The target is a HEAT repeat protein from Catenibacillus scindens.

Target sequence: MSKLDKVQKVVHKGKVHELVKLTQDKEEEIRMAAVSGLGEVGGDDGFNALIALLESEDEEIKIAAVKALAIVNNDHAETHLRYLMEHDSNPKIQEAIRKSLSILSKSSH

Starting nanobody, numbered sequentially along the chain: QVQLQESGGGLVQAGGSLRLSCAASGSITDIAAMTWYRQAPGKQREWVATMYKDGGTVYASSVEGRFTLSRDNAKNTVYLQMNSLKPEDTAVYYCNLYLRATHYWGQGTQVTVSS

Predicted starting complex, target first:
């Protein structure tokens, strides 16, 4: 069984704390899957973990957190993404935010 | 190891003000975002406001304009100034800190706003 399969099992069981640990895994593929998993599981702890990851110095982690915020069923994700859009000038981050905000505007009022 | 302690709750009449404190113990050099949540009886816990590591603040639409975050770095404390309080603000208020991939939650402080 692959390590990615293990991540998916952790997501299905809703083990947010295990996913948080996996965001620091040595393999990039595992880190990205764990961040996406936080969005799938959600809840306050999943949402808070994603908010913290928006301050990551790792560009790819930050992009993954931005994408995960578009799927984390939480009404306040848009507020954090708009803040980041105004305070992070990186074009890749800006593009990811626009995509996520577009998704969120279609699903929320 | 970080420990969080909320304080400043109490009973207040509608239109009144309270200031909540969230004091962090332990190492403070890496404090990332501090977030306030609240939970009224029988309801889901809801996000209230976040102060980012750089001092930037964001608020839930239900409290924006009435609540203000500030901090005292020397005391490792974030404050939530709550003005123009309404009965619907009645809840247990929790602070949360996410640091080095670990969540820390306080025990909560009760805010009761009477009409």
């Amino acid at each position: 069984m692959s390590k990615l399969d293990k991540v998916q099992k952790v997501v299905h069981k809703g083990k947010v704390h295990e996913l948080v640990k996996l965001t620091q895994d040595k393999e990039e593929e595992i880190r990205m899957a764990a961040v996406s998993g936080l969005g799938e599981v959600g809840g306050d702890d999943g949402f808070n973990a994603l908010i913290a990851l928006l301050e990551s110095e790792d560009e790819e982690i930050k992009i993954a957190a931005v994408k995960a915020l578009a799927i984390v069923n939480n009404d306040h994700a848009e507020t954090h993404l708009r803040y980041l859009m105004e305070h992070d000038s990186n074009p890749k981050i800006q593009e990811a935010i626009r995509k996520s905000l577009s998704i969120l505007s279609k699903s929320s009022h | 190891q970080v420990q969080l302690q909320e304080s400043g709750g109490g009973l207040v009449q509608a239109g009144g003000s309270l200031r909540l404190s969230c004091a962090a113990s332990g190492s403070i050099t890496d404090i990332a975002a501090m977030t306030w949540y609240r939970q009224a009886p029988g309801k889901q816990r809801e996000w209230v406001a976040t102060m980012y590591k750089d001092g930037g603040t964001v608020y839930a639409s239900s409290v924006e304009g009435r609540f203000t975050l500030s901090r005292d770095n020397a005391k490792n404390t974030v404050y939530l100034q709550m003005n123009s309080l309404k009965p619907e603000d009645t809840a247990v208020y929790y602070c949360n800190l996410y640091l080095r991939a670990t969540h820390y939650w306080g025990q909560g402080t009760q805010v009761t706003v009477s009409s």

All structures here are computed rather than measured, so read every effect on binding as a prediction.

## Design 1: Lys53Asn

Lys53, in the binder's CDR2, hydrogen bonds through its backbone to target Glu55. In the presence of Lys53Asn, predicted binding is greatly diminished, and the starting nanobody remains the incumbent. The variant has no reliable placement on the target. Asparagine could make the same backbone bond, so that contact does not explain the loss.

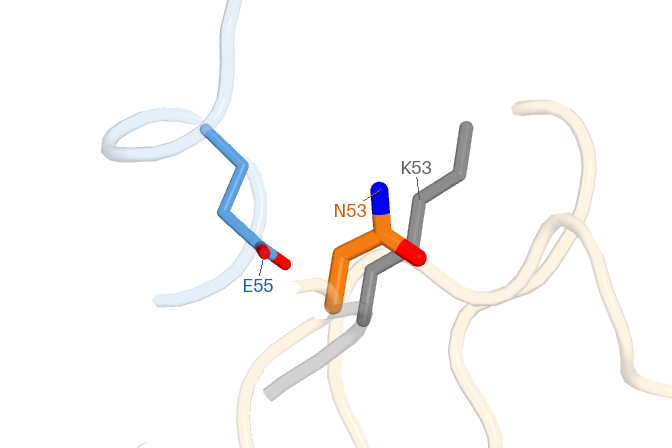
Lys53Asn overlaid on the incumbent's pose near target Glu55, with the old side chain gray, the new one orange and target residues blue. Throughout, dashed lines are the polar contacts of just the one model drawn; only those that persist from model to model count as bonds in the text.

## Design 2: Lys53Tyr, Arg100Tyr, Ala101Leu

Lys53 changes again, along with two CDR3 residues: Arg100, which has no lasting target contact, and Ala101, which rests against target Val20. With these swaps, predicted binding deteriorates sharply versus the incumbent. No dependable complex emerges, and the damage cannot be assigned to any one swap.

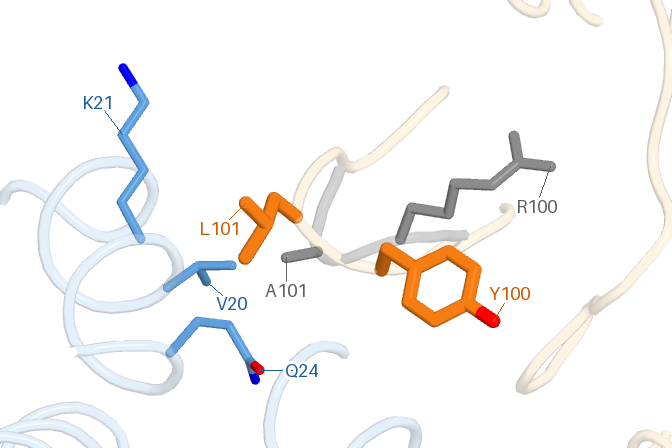
Ala101Leu and Arg100Tyr with target Val20, Lys21 and Gln24.

## Design 3: Tyr52Val, Asp54Gln, Arg100Lys

In CDR2, Tyr52 lies against target Glu55 and Tyr83 and hydrogen bonds to His80, while binder Asp54 hydrogen bonds to Tyr83. Arg100 has no steady partner. The binder bearing all three swaps is predicted to engage the target far less tightly than the incumbent does. Its position is uncertain, but disturbing two neighboring hydrogen bonds and removing a ring could account for the drop.

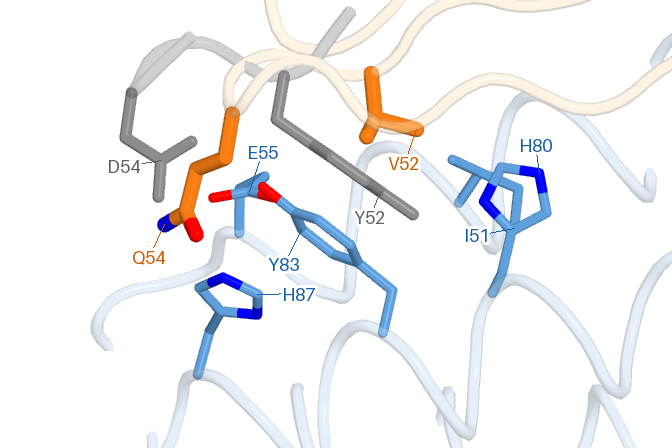
Tyr52Val and Asp54Gln with target Ile51, Glu55, His80, Tyr83 and His87.

## Design 4: Val58Phe

Val58 in CDR2 sits against the ring of target Tyr83. Versus the incumbent, Val58Phe is predicted to bind far worse, and it finds no convincing pose. Both residues are hydrophobic, so the likely problem is size: a phenyl ring may not fit where the compact valine does.

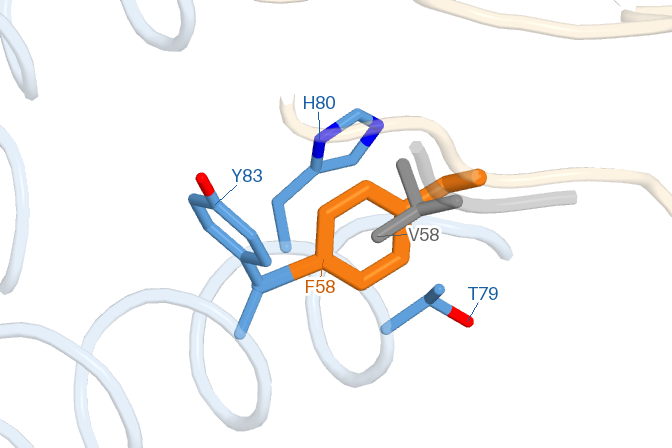
Val58Phe with target Thr79, His80 and Tyr83.

## Design 5: Tyr52Phe, Tyr59Asn, Arg100Tyr

Binder Tyr52 hydrogen bonds to target His80, Tyr59 in CDR2 only grazes target Thr79, and Arg100 holds no stable contact. With these swaps present, modelled binding appears much diminished, and the binder cannot be placed with confidence. Removal of the Tyr52 hydroxyl is a plausible cause, though the other two swaps could contribute.

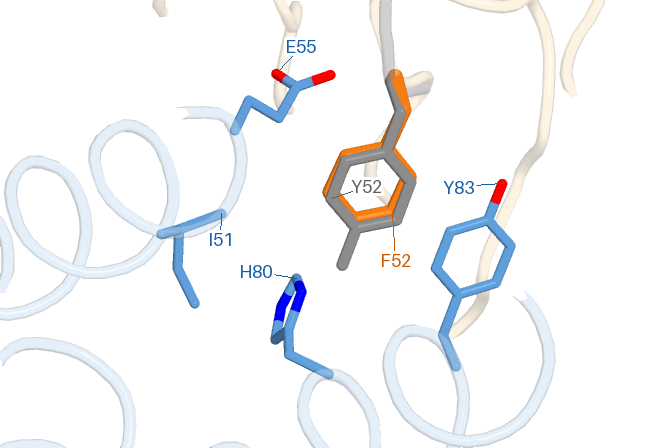
Tyr52Phe overlaid on the incumbent's pose, with target Ile51, Glu55, His80 and Tyr83.

## Design 6: Tyr52Gly

This swap removes the whole binder side chain that meets target Glu55, His80 and Tyr83. Predicted binding deteriorates steeply versus the incumbent. No trustworthy pose remains, probably because glycine offers neither packing nor a side-chain hydrogen bond and may also loosen CDR2.

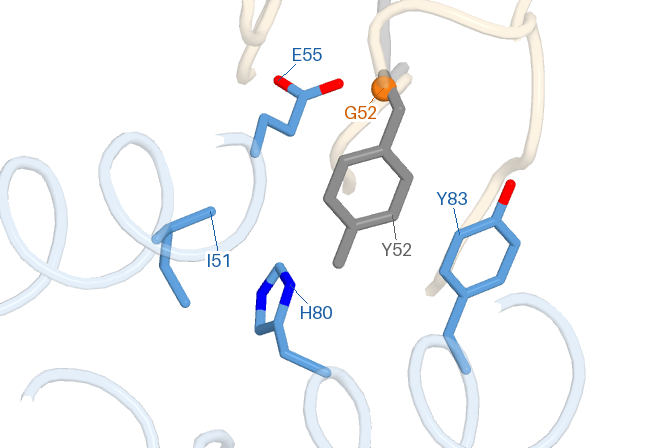
Tyr52Gly superimposed on the incumbent's pose, with target Ile51, Glu55, His80 and Tyr83.

## Design 7: Asn96Gln

Asn96 in CDR3 just brushes target Asn48. The binder bearing Asn96Gln is expected to engage the target about as tightly as the incumbent does, and the swap is not kept.

The longer amide now presses against Asn48, but binder Trp47, Tyr98 and His103 lose their packing with target Thr79, Ala49 and Asp45, respectively. The gain and the losses may cancel.

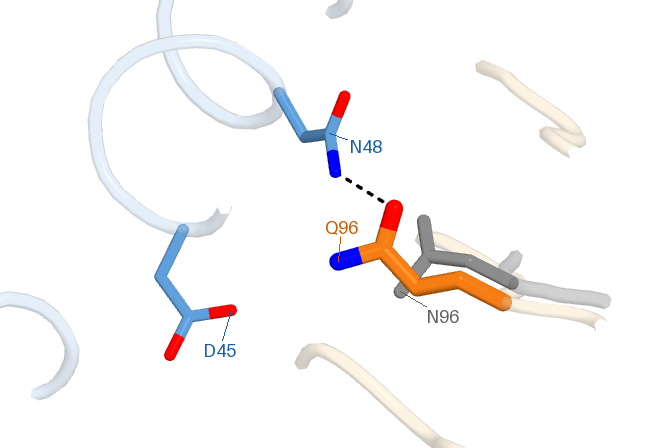
Asn96Gln with target Asp45 and Asn48.

## Design 8: Thr35His

Thr35 in CDR1 makes no consistent contact with the target. Versus the incumbent, Thr35His is predicted to bind far better, and this design becomes the new incumbent.

His35 lies against target Asn48 and Ile51, and the backbone of binder Ala101 gains a hydrogen bond to target His17. The imidazole probably fills space that threonine leaves open, with a flat, polar ring that suits both an amide and a hydrophobic neighbor.

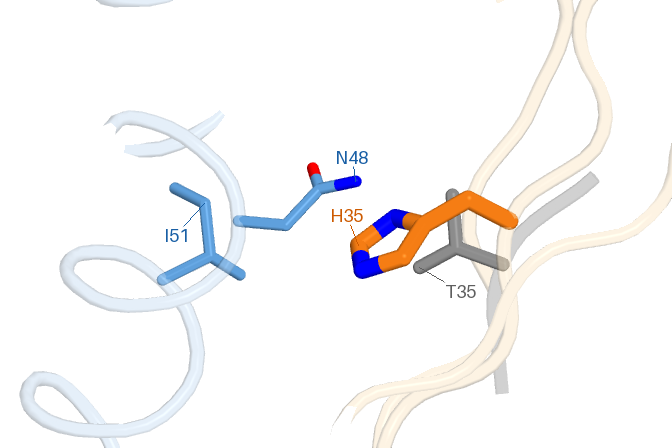
Thr35His with target Asn48 and Ile51.

## Design 9: Gly56Leu

Gly56 in CDR2 makes only glancing contact with target Tyr83. In the presence of Gly56Leu, computed binding falls far below that of the His35 incumbent. With no reliable complex to inspect, the reason is tentative: the turn may need glycine's backbone freedom, or leucine may crowd the target.

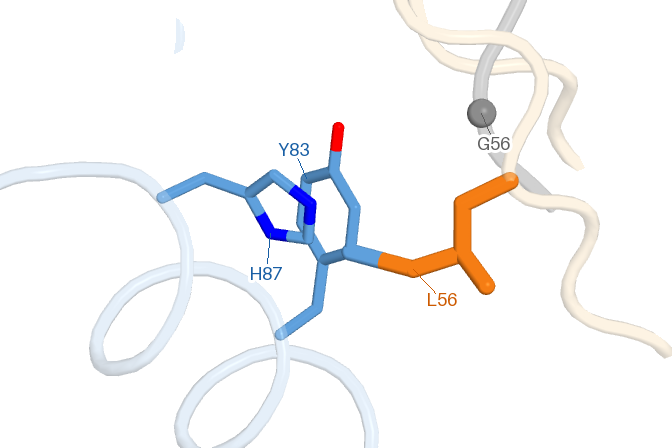
Gly56Leu with target Tyr83 and His87.

## Design 10: Tyr52Met

In the incumbent, Tyr52 nestles among target Ile51, Glu55, His80 and Tyr83 and hydrogen bonds to His80. With Tyr52Met, predicted binding deteriorates markedly, leaving no well-defined pose. Flexible hydrophobic bulk seems a poor substitute for a rigid ring tipped with a hydroxyl.

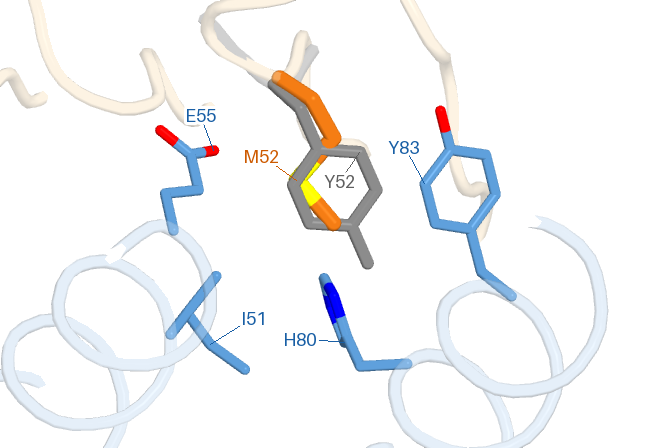
Tyr52Met with target Ile51, Glu55, His80 and Tyr83.

## Design 11: Asn96Tyr

With His35 in place, binder Asn96 hydrogen bonds to target Asn48. The binder bearing Asn96Tyr is predicted to engage the target much less tightly than the incumbent does.

Tyr96 touches Asn48 without the hydrogen bond, and the binder shifts. Its His35 loses packing with Asn48, its Tyr37 loses packing with target Asp44, and its His103 no longer bonds to the backbone of target Asp45. Since glutamine was tolerated here, the ring is probably too bulky.

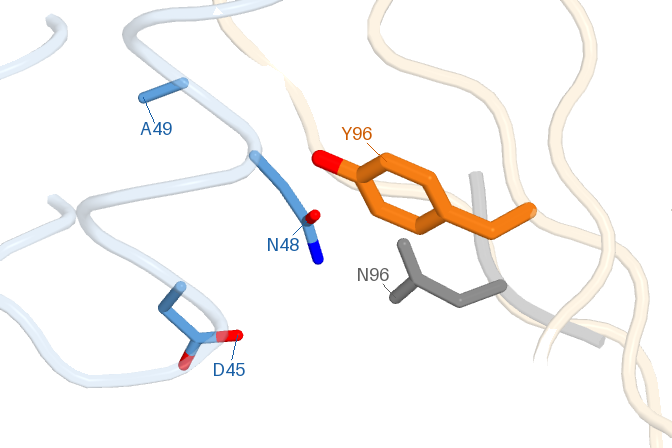
Asn96Tyr with target Asp45, Asn48 and Ala49.

## Design 12: Tyr52Asp

A short, acidic side chain replaces the binder ring that contacts target Ile51, Glu55, His80 and Tyr83. Versus the incumbent, Tyr52Asp is expected to bind far worse, and its placement is unresolved. Repulsion from Glu55 may contribute, but uncharged replacements also fare badly, so loss of the tyrosine is the simpler explanation.

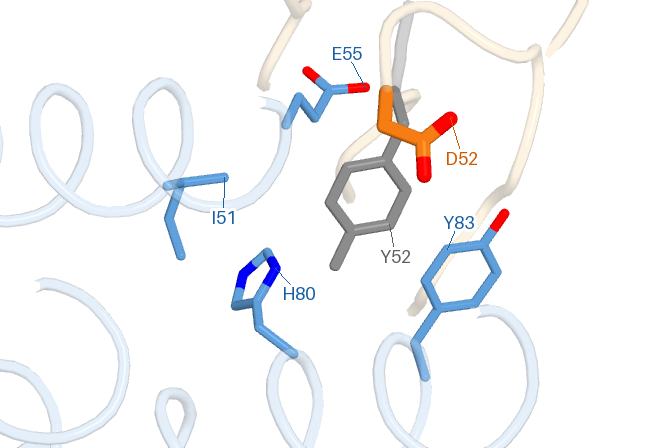
Tyr52Asp overlaid on the incumbent's pose, with target Ile51, Glu55, His80 and Tyr83.

## Design 13: His103Gln

His103 in CDR3 rests against target Asp45 and Asn48 and hydrogen bonds to the Asp45 backbone. In the presence of His103Gln, predicted binding is greatly enhanced, so the incumbent now carries both His35 and Gln103.

Gln103 stays against Asp45 and hydrogen bonds to Asn48. Binder Tyr98 also gains contact with Asn48, while Tyr52 loses packing with target His80 but keeps its hydrogen bond. A flexible amide, able to donate and accept hydrogen bonds, may pair with Asn48 more readily than the imidazole does.

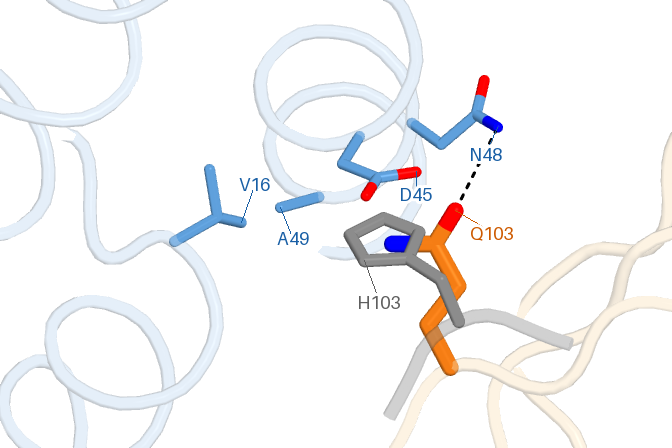
His103Gln with target Val16, Asp45, Asn48 and Ala49.

## Design 14: His35Thr, Val58Ile, Gln103Phe

Binder His35 contacts target Asn48 and Ile51, and Val58 contacts target Thr79 and Tyr83. Gln103 touches target Asp45 and bonds to Asn48. With all three swapped, predicted binding deteriorates heavily versus the incumbent.

Thr35 hydrogen bonds to Asn48 but misses Ile51, Ile58 adds contact with target His80, and Phe103 lies on target Val20, Asn48 and Ala49. Binder Ala101 reaches target Gln24, but the bond from Lys53 to target Glu55 disappears, as does some packing by binder Ala32 and Tyr98. Undoing two favorable swaps probably outweighs the new contacts, though no swap is isolated.

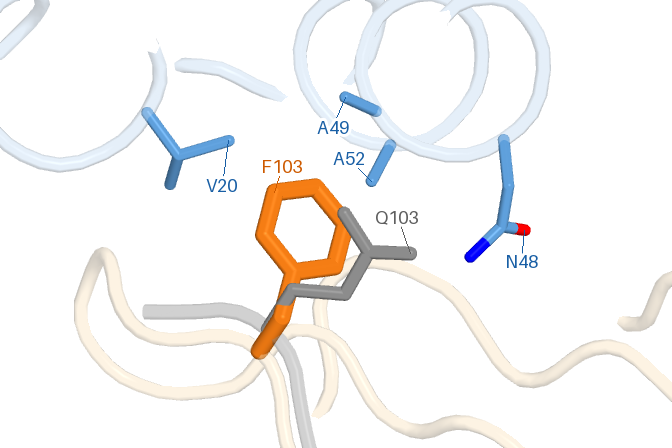
Gln103Phe, with the incumbent laid onto the new pose, near target Val20, Asn48, Ala49 and Ala52.

## Design 15: Tyr52Ile, Asp54Tyr, Asn96Ser

Binder Tyr52 contacts target Ile51, Glu55 and Tyr83 and bonds to His80. Asp54 now only skims target Glu55 and Tyr83, and Asn96 lightly touches target Asn48. The binder bearing these swaps is predicted to hold the target far less tightly than the incumbent does, and it settles into no clear pose. Judging by the single swaps at position 52, losing the tyrosine could be enough.

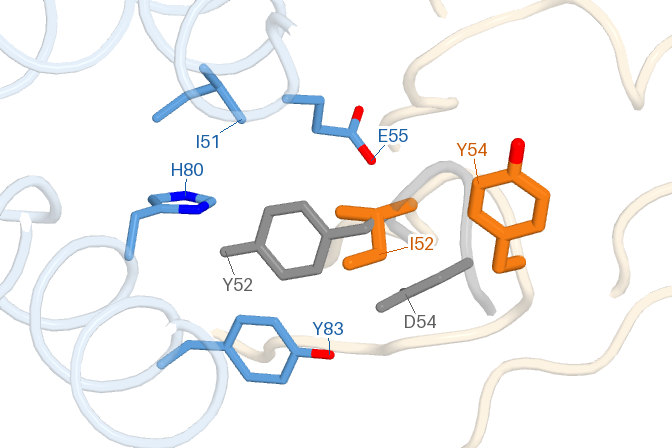
Tyr52Ile and Asp54Tyr overlaid on the incumbent's pose, with target Ile51, Glu55, His80 and Tyr83.

## Design 16: Thr29Leu, Ala33Leu, Ala101Asp

In CDR1, Thr29 has no regular target contact, and the Ala33 backbone hydrogen bonds to target Glu55. Ala101 in CDR3 grazes target His17 and Val20. Versus the incumbent, this combination is predicted to bind better, and all three swaps are kept.

Leu29 still has no steady partner, Leu33 trades the backbone bond for packing against target Ile51 and Ala52, and the Asp101 backbone bonds to His17. Binder Trp47 and Lys53 gain packing with target Thr79 and Glu55, respectively, while binder Ala32 and Tyr98 lose it with target Ala52 and Val20. Leu33 covering a hydrophobic patch is a plausible source of the gain, but the swaps' effects cannot be separated.

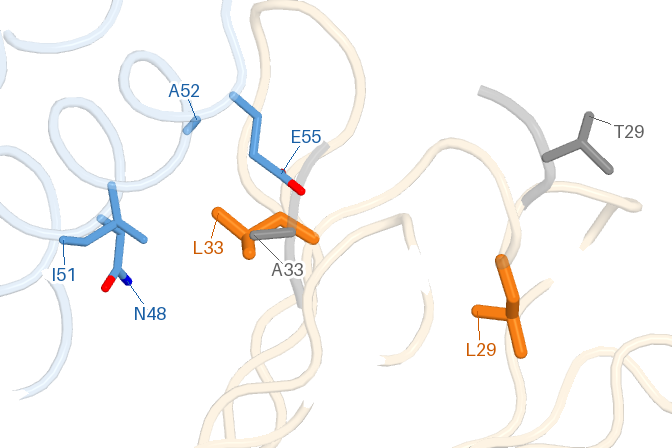
Ala33Leu and Thr29Leu with target Asn48, Ile51, Ala52 and Glu55.

## What the target wants

The best design overall carries Thr29Leu, Ala33Leu, Thr35His, Ala101Asp and His103Gln. It is predicted to bind far better than the starting nanobody, with a confidently modelled interface.

Final sequence: QVQLQESGGGLVQAGGSLRLSCAASGSILDIALMHWYRQAPGKQREWVATMYKDGGTVYASSVEGRFTLSRDNAKNTVYLQMNSLKPEDTAVYYCNLYLRDTQYWGQGTQVTVSS

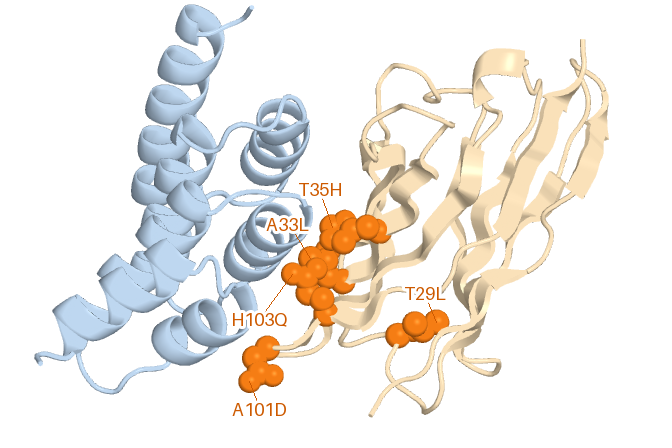
The final complex, with the target pale blue, the binder pale orange and the side chains that differ from the start as orange spheres.

The predictions favor medium-sized polar side chains around target Asn48. Binder His35 and Gln103 each bring a large predicted gain as single swaps, and in the final model both hydrogen bond to Asn48, as does framework Tyr37. Next to them, target Ala49, Ile51 and Ala52 offer a hydrophobic surface for binder Tyr98 and Leu33, although the leucine is supported only as part of a combination.

The framework meets the target's acidic pair, with a salt bridge from binder Arg45 to Asp44 and a hydrogen bond from binder Trp105 to Asp45. Binder Trp47 covers target His76, Thr79 and His80. No swap tests these framework positions.

Near target Glu55, His80 and Tyr83, the predictions favor leaving CDR2 intact, with tyrosine at 52, lysine at 53, glycine at 56 and a compact valine at 58. They argue against replacing binder Tyr52, since every design that does so fares far worse, and against adding bulk such as leucine at 56, phenylalanine at 58 or tyrosine at 96.